The target is a putative quinol monooxygenase from Actinomycetes, possibly a single domain of that protein.

Target sequence: MLTAILDLSLRPDDLEASLATLREILVDTRAFPGCAGVEVLVDTTDPTHVVVFERWDSDEADAAYRAWRAGEGASGLGDLLAAPPTLTRFHTVD

The site lay mainly along a stretch of helix, loop and strand near the C-terminus. The binder was an antibody Fv, numbered sequentially along each chain.

Starting design: VH: EVKLVESGGDLVKPGGSLKLSCAASGFTFSKFVMSWVRQTPDKRLEWVATIYSRGSSTYYPDSVKGRFTISRDNAKNTLYLQMSSLKSEDTAMYYCARDFDEFRIIFGYWGQGTTVTVSS VL: DIELTQSPSSLTVTAGEKVTMSCKSSQSLLQGNNEDNYLTWYQQKPGQPPKLLIYWASKRKSGVPDRFTGSGSGRDFTLTISSVQAEDLAVYYCQNSGWYTTTFGAGTKLELK

Folding the sequences together gives this model.
Amino acid sequence: MLTAILDLSLRPDDLEASLATLREILVDTRAFPGCAGVEVLVDTTDPTHVVVFERWDSDEADAAYRAWRAGEGASGLGDLLAAPPTLTRFHTVD
Amino acid sequence: EVKLVESGGDLVKPGGSLKLSCAASGFTFSKFVMSWVRQTPDKRLEWVATIYSRGSSTYYPDSVKGRFTISRDNAKNTLYLQMSSLKSEDTAMYYCARDFDEFRIIFGYWGQGTTVTVSS
Amino acid sequence: DIELTQSPSSLTVTAGEKVTMSCKSSQSLLQGNNEDNYLTWYQQKPGQPPKLLIYWASKRKSGVPDRFTGSGSGRDFTLTISSVQAEDLAVYYCQNSGWYTTTFGAGTKLELK
């Protein structure tokens, strides 16, 4: 089980529309083979700071998903962002 | 199949202006980051401009900033490059490129190019 | 600006030989704990536009033969062709793949005897 944490800095204009677009993008993420779940977290002190918490069945499933988004599965998420996102991967131990 | 076709290259004098177009097909144009990349006569590659999928963010190197404007018409599946104050060093083959990675500029697919020559 | 230095500028080899070429970055291209370095390799055959070969330093784009291997991390990167074939005659460019800006190396020209 792999946990991927995607840290986002959203553009401040029309945050509600940006979150709606993010939810639409994540429909395909949740449907992708090996996705075990996705949560979207908004920072309680900064509404432009959003974390996407993803669980993947395997390292291979995560890698396949990233490769798909780099090609045919491109989502347009970059248009919502004020700064480069960061992606950090963890193996679940408990 | 991804297809990118550039047009509008021409011979122009220094100080002149020119607008390039790139017709895109075979993919959902509005979802992809698009770029212009040029190849100078000495075969060096130079990134020229990038526009994000809805046109909200544009990026340029210092060498063209303020002189070139990248734009897109998602309804027409067309990318543009408006060039002004052209210099001899802008002489190059100009390629339209579709991004490969949505968070970093990676030129996954390239057109055949259109030639711009800036000469007195 | 990040500068990329490719070496050698050209090389001539016999078909079937192993080829190694270098791309050195003035700054680290390593991204967090992802193992990915934002270094990209392109192949440009005579009379053709460049074509994406390797992304994130070591990942082959779909359709790229497994004789092409990208390696390295941080500032020092290598493209290796394990057994050069006639169709590999090309110029190879590296690129740092930034969010805001990107630059290319000057290229390494591969010729066959």

Nothing was tested at the bench: all structures and effects on binding are computed predictions.

## Step 1: heavy-chain 54 and 104

Heavy-chain R54S and R104S yielded a far looser predicted binder, with no reliable pose. Arg54 in CDR-H2 had packed against and hydrogen-bonded to target Asp79, while Arg104 in CDR-H3 grazed Pro84 and Pro85. Serine lacks the reach and charge of either.

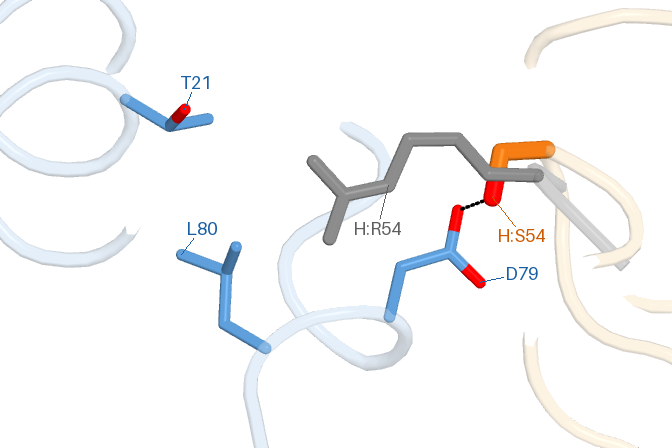
Heavy-chain R54S near target Thr21, Asp79 and Leu80, with the old side chain gray, the new orange and the target blue. Only one of the repeated predictions is pictured each time, with dashes for its possible hydrogen bonds; the description keeps to bonds found in a majority of the models.

## Step 2: heavy-chain 100 and 102

Together, heavy-chain F100R and E102D appeared strongly to disfavor binding, and the model found no convincing pose. In CDR-H3, Phe100 had rested on target Ala70, and Glu102 had hydrogen-bonded to the Ser75–Leu77 backbone. The shorter aspartate may have fallen short, or arginine may have suited the nonpolar contact poorly.

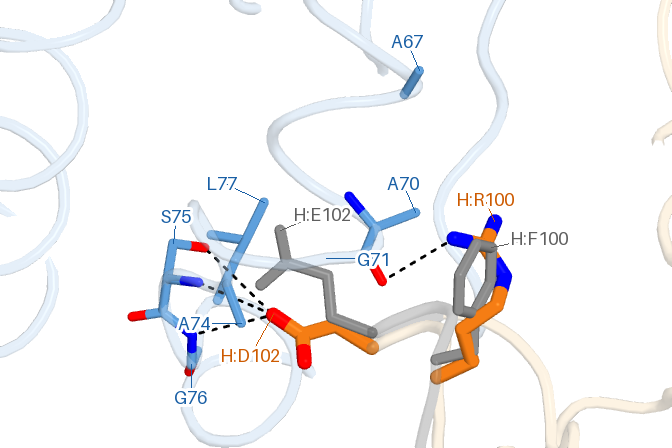
Heavy-chain F100R and E102D near target Ala70 and Ala74–Leu77.

## Step 3: heavy-chain 52 and 55

With heavy-chain Y52R and G55Y, predicted binding improved. Tyr52 had lain against target Gly78, whereas Arg52 formed a salt bridge with Asp79. Tyr55 packed against Arg11 and Asp79, which glycine had hardly reached. Complementary charge and added surface plausibly outweighed the loss of heavy-chain Ser56's hydrogen bond to Asp79. This became the current lead.

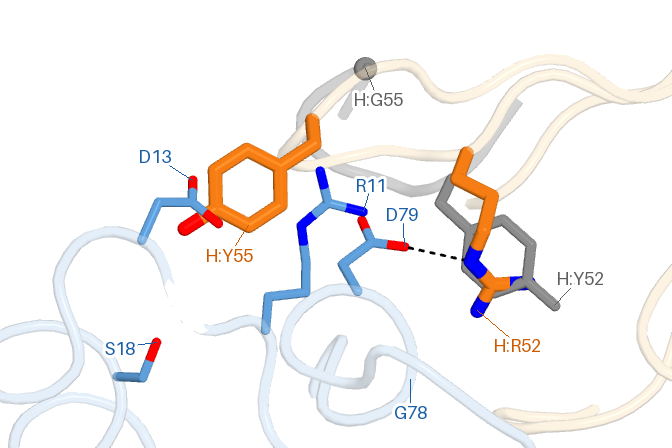
Heavy-chain Y52R and G55Y near target Arg11, Gly78 and Asp79.

## Step 4: light-chain 99

Light-chain W99Q was predicted to be detrimental to binding relative to the current lead. Trp99 in CDR-L3 had covered target Gly78, Leu81, Ala83, Pro84 and Pro85; glutamine only brushed Ala83 and Pro84. A smaller, polar side chain probably left this hydrophobic patch underfilled.

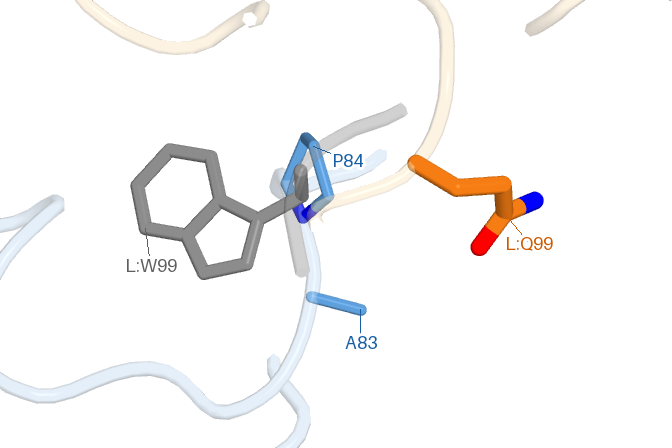
Light-chain W99Q near target Ala83 and Pro84, with the old binder overlaid on the new pose.

## Step 5: heavy-chain 55 and 100, light-chain 99

With heavy-chain Y55W and F100Q plus light-chain W99I, the binder was expected to fall far short of the current lead. No dependable pose emerged. The substitutions altered the rings facing target Arg11, Ala70 and the Pro84 patch all at once, so none could be singled out.

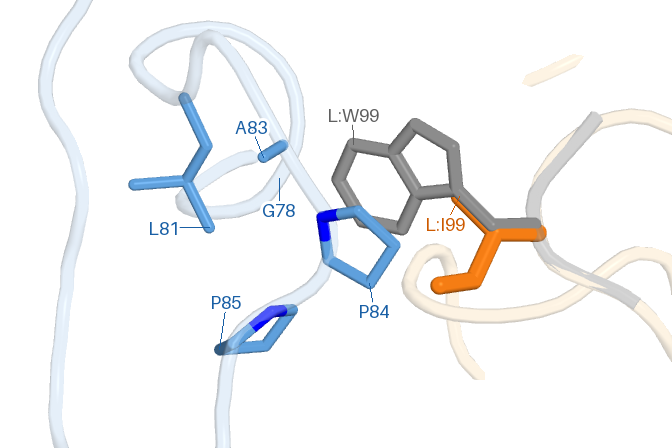
Light-chain W99I, overlaid on the earlier pose, near target Leu81 and Ala83–Pro85.

## Step 6: heavy-chain 56, light-chain 99

Heavy-chain S56G and light-chain W99F yielded a tighter predicted binder. Phe99 gave up target Gly78 and Leu81 but kept Ala83–Pro85, suggesting that a smaller nonpolar ring sufficed. Gly56 grazed Asp79, replacing a serine with no steady contact, and heavy-chain Lys31 and Arg54 gained hydrogen bonds to the backbone of Glu72 and Ser75, respectively. Both substitutions were carried forward.

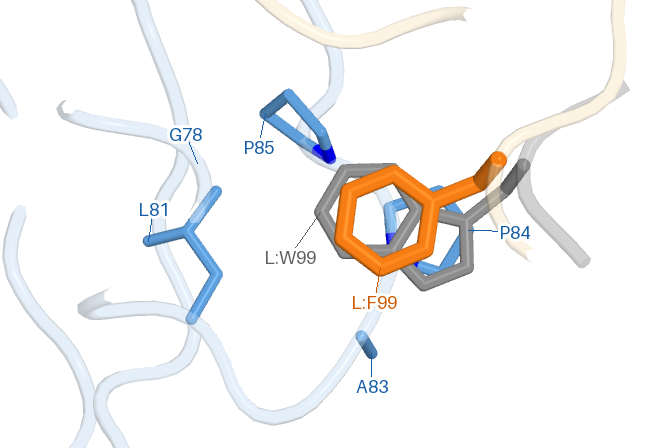
Light-chain W99F near target Gly78, Leu81 and Ala83–Pro85.

## Step 7: heavy-chain 54, 57 and 102

As a set, heavy-chain R54H, S57Q and E102Y appeared to disfavor binding heavily, leaving the modelled pose uncertain. Arg54 had reached target Thr21, Ser75 and Asp79, and Ser57 had hydrogen-bonded to Arg11. Glu102 had paired with Arg69 and bonded to the Ser75 loop, a double role that neutral, bulky tyrosine was unlikely to fill.

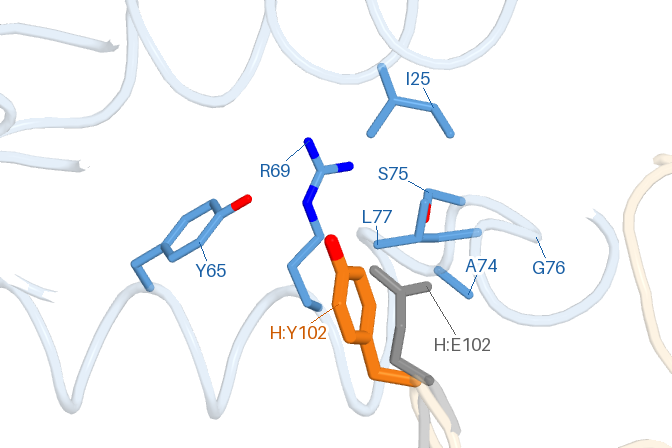
Heavy-chain E102Y near target Arg69 and Ala74–Leu77.

## Step 8: heavy-chain 53

With heavy-chain S53R, predicted binding deteriorated. Ser53 had made a backbone hydrogen bond to target Asp79. Arginine instead packed against Gly76 and Asp79 and bonded to the Ser75 backbone, while heavy-chain Arg54 lost its own bond there. The newcomer seemed to compete with its neighbor, and heavy-chain Lys31 and Tyr55 also lost hydrogen bonds.

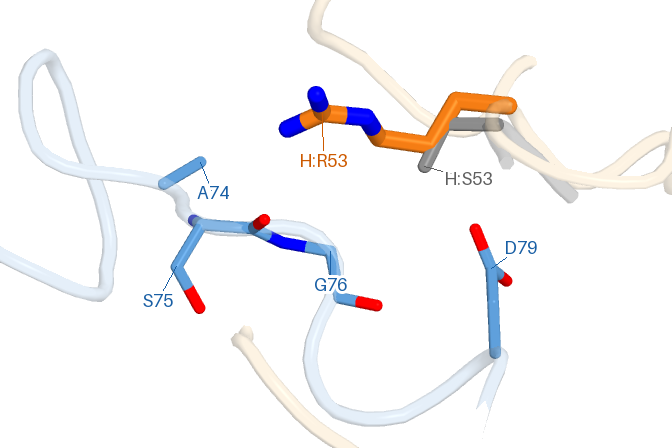
Heavy-chain S53R near target Ser75, Gly76 and Asp79.

## Step 9: heavy-chain 56, light-chain 55

Heavy-chain G56F with light-chain Y55L was predicted to be roughly neutral for binding. Like glycine, Phe56 only skimmed target Asp79, and framework Leu55 lost tyrosine's faint contact with Ala67 and Ala70. Both positions seemed peripheral, and the current lead stayed.

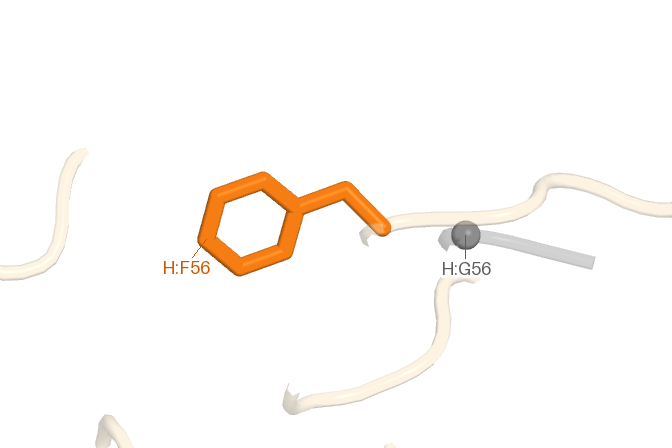
Heavy-chain G56F, with no target residue close enough to draw.

## Step 10: heavy-chain 31 and 102, light-chain 99

With heavy-chain K31L and E102H plus light-chain F99Y, the binder was expected to trail the current lead badly, and it could not be placed reliably. Leucine could not reproduce lysine's side-chain hydrogen bonding near target Glu72, histidine removed the negative charge facing Arg69, and tyrosine brought a hydroxyl to the proline patch. Any of these could have contributed.

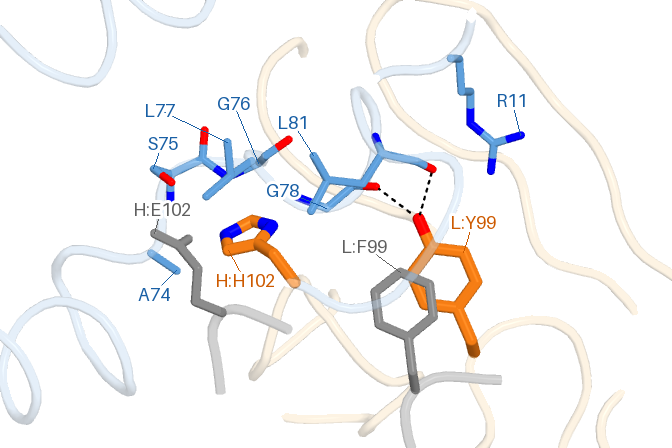
Heavy-chain E102H and light-chain F99Y near target Ala74–Gly78 and Leu81.

## Step 11: heavy-chain 54 and 102

Heavy-chain R54H and E102T yielded a looser predicted binder. His54 stayed on target Thr21 and Asp79 and added Leu80, but lost Ser75 and Gly76. Thr102 bonded to the Arg69 backbone, replacing glutamate's salt bridge and loop hydrogen bonds. Both shorter side chains thus let go of the Ser75 loop, a plausible cause.

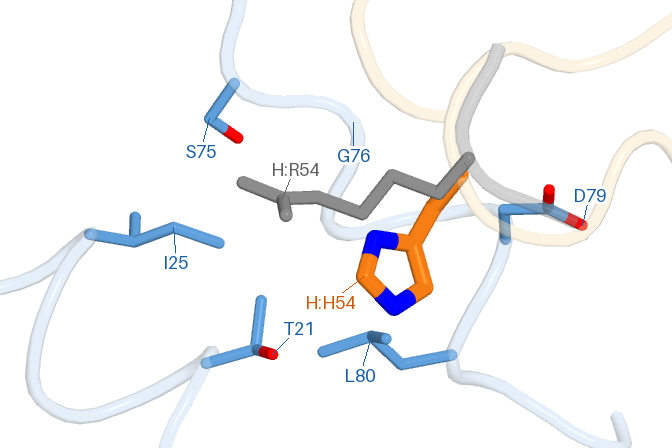
Heavy-chain R54H near target Thr21, Ser75, Asp79 and Leu80.

## Step 12: heavy-chain 104

Taken on its own, heavy-chain R104Y appeared to favor binding in the model and was kept. Like arginine, tyrosine made only glancing contact with target Pro84 and Pro85. Elsewhere, light-chain Phe99 gained Leu81, while heavy-chain Arg52 lost its salt bridge to Asp79. A ring may have suited the prolines better, but the contacts gave no clear explanation.

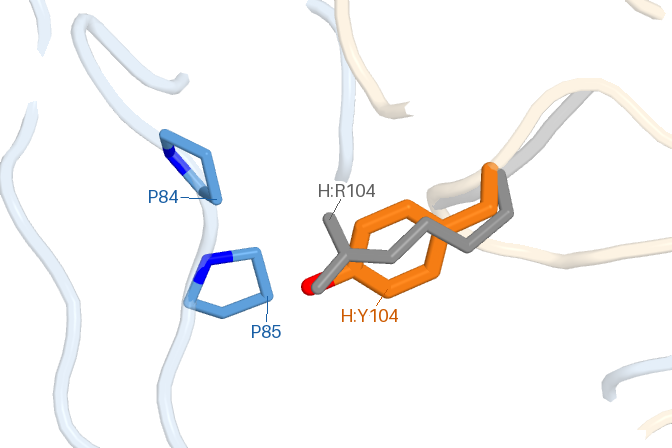
Heavy-chain R104Y near target Pro84 and Pro85.

## Step 13: heavy-chain 58, 99 and 108

With heavy-chain T58I, D99N and G108Y, predicted binding improved, and all were carried forward. None of these positions touched the target steadily before or after. Heavy-chain Lys31 regained its bond to target Glu72 and packed on Ala74, so the effect may have been indirect, through loop shape.

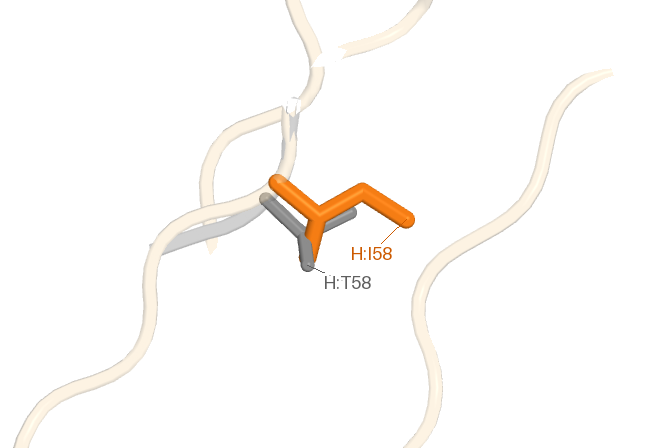
Heavy-chain T58I, with no target residue within drawing range.

## Step 14: heavy-chain 100, light-chain 33 and 99

Heavy-chain F100W with light-chain N33T and F99W was predicted to be detrimental to binding. Trp100 kept target Ala70 and Gly71, and Trp99 added Gly78. In CDR-L1, Thr33 hydrogen-bonded to Thr88 but lost asparagine's bond to the Arg89 backbone. Heavy-chain Lys31 also lost its contacts, and the larger rings apparently did not compensate.

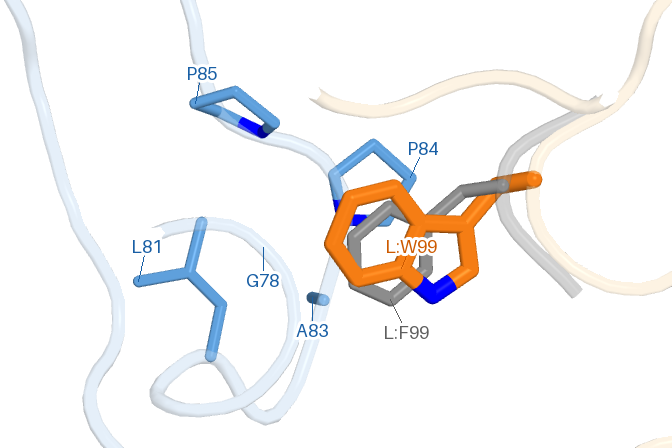
Light-chain F99W near target Gly78, Leu81 and Ala83–Pro85.

## Step 15: light-chain 36 and 99

With light-chain D36E and F99Q, the binder was expected to fall well below the current lead, and no trustworthy pose was found. Asp36 had formed a salt bridge with target Arg89, and glutamate kept that charge on a longer arm. Glutamine on the hydrophobic patch was the likelier culprit, given step 4.

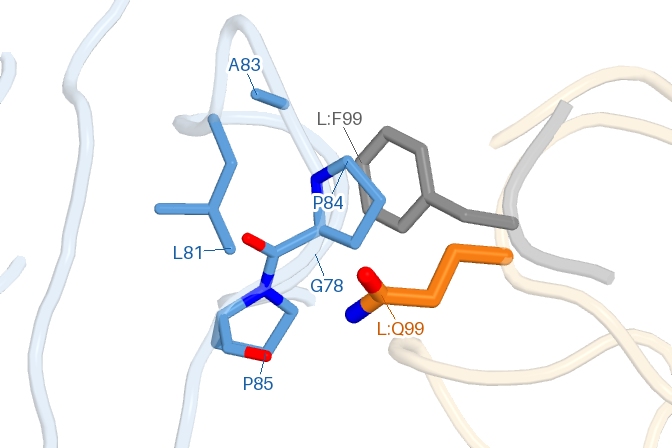
Light-chain F99Q, overlaid on the earlier pose, near target Leu81 and Ala83–Pro85.

## Step 16: heavy-chain 32, 54 and 103

Heavy-chain F32H, R54K and F103W yielded a much looser predicted binder. His32 lost phenylalanine's contact with target Ala74. Lys54 stayed on Asp79 but lacked arginine's salt bridge to Glu24 and bond to Ser75, suggesting that charge alone was insufficient. Trp103 kept Leu77 and Pro85 but traded Gly78 and Leu81 for Leu6.

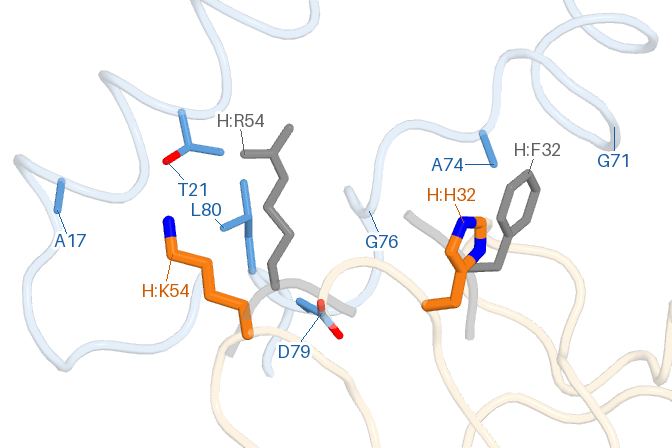
Heavy-chain R54K and F32H near target Thr21, Ala74 and Asp79.

## Step 17: heavy-chain 32 and 104

Together, heavy-chain F32W and Y104V appeared sharply to disfavor binding, and the model settled on no firm pose. Phe32 had packed against target Ala74 and Tyr104 against Pro84. Tryptophan may have crowded the first contact, or valine may have been too short for the second.

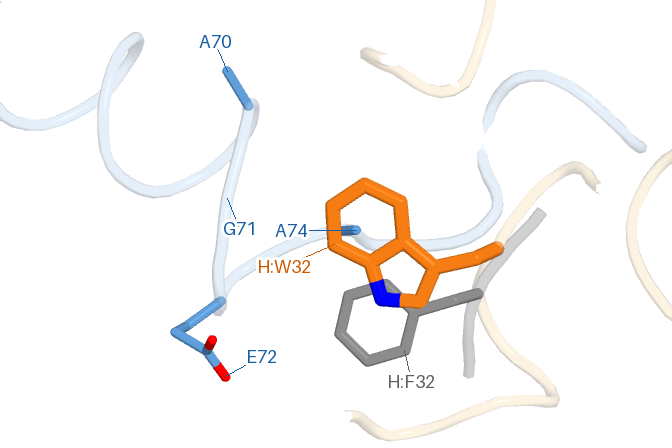
Heavy-chain F32W near target Ala70–Glu72 and Ala74.

## Step 18: heavy-chain 55 and 100

With heavy-chain Y55H and F100L, predicted binding deteriorated greatly. His55 kept target Asp79 and Leu80 but lost tyrosine's reach to Arg11 and Ser18. Leu100 scarcely met Ala70, where phenylalanine had covered Ala70 and Gly71, and heavy-chain Asp101 lost its backbone bond to Ala70. Both replacements were probably too small.

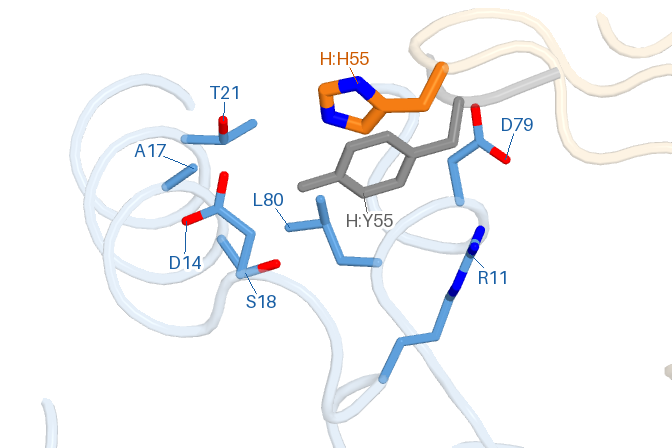
Heavy-chain Y55H near target Arg11, Ser18, Asp79 and Leu80.

## The final design and the target's preferences

The best design came from step 13 and was predicted to bind far better than the start, with a confidently modelled interface. It carried heavy-chain Y52R, G55Y, S56G, T58I, D99N, R104Y and G108Y, plus light-chain W99F.

Final design: VH: EVKLVESGGDLVKPGGSLKLSCAASGFTFSKFVMSWVRQTPDKRLEWVATIRSRYGSIYYPDSVKGRFTISRDNAKNTLYLQMSSLKSEDTAMYYCARNFDEFYIIFYYWGQGTTVTVSS VL: DIELTQSPSSLTVTAGEKVTMSCKSSQSLLQGNNEDNYLTWYQQKPGQPPKLLIYWASKRKSGVPDRFTGSGSGRDFTLTISSVQAEDLAVYYCQNSGFYTTTFGAGTKLELK

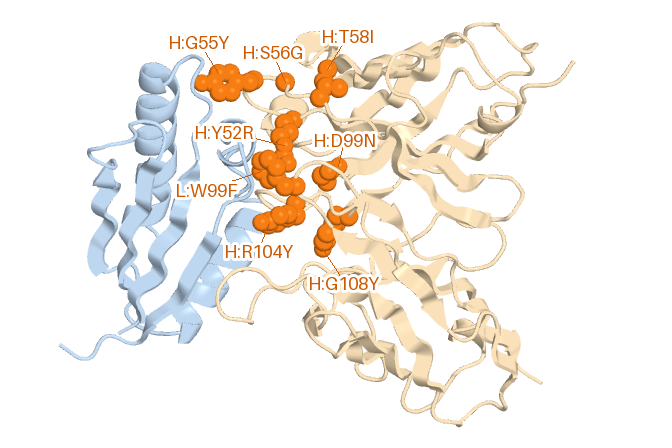
The final complex, with the target pale blue, the binder pale orange and the changed side chains as orange spheres.

The predictions favored surrounding target Asp79 with CDR-H2: arginine at heavy-chain 52 and 54, tyrosine at 55 reaching Arg11 and Ser18, and a small residue at 53. They favored glutamate at heavy-chain 102 for the Ser75 loop, as every variant replacing it fared worse. Light-chain Asn33 and Asp36 held target Arg89.

The nonpolar surfaces favored aromatic rings: heavy-chain Phe32 on Ala74, Phe100 on Ala70, Phe103 on Leu77 and Leu81, and Tyr104 with light-chain Phe99 on the prolines.

The clearest things to avoid were glutamine at light-chain 99 and arginine at heavy-chain 53, each predicted to weaken binding alone. Shortening heavy-chain Arg54 or Glu102, or removing the ring at heavy-chain 100, also looked unfavorable, though those changes were only tried in combination.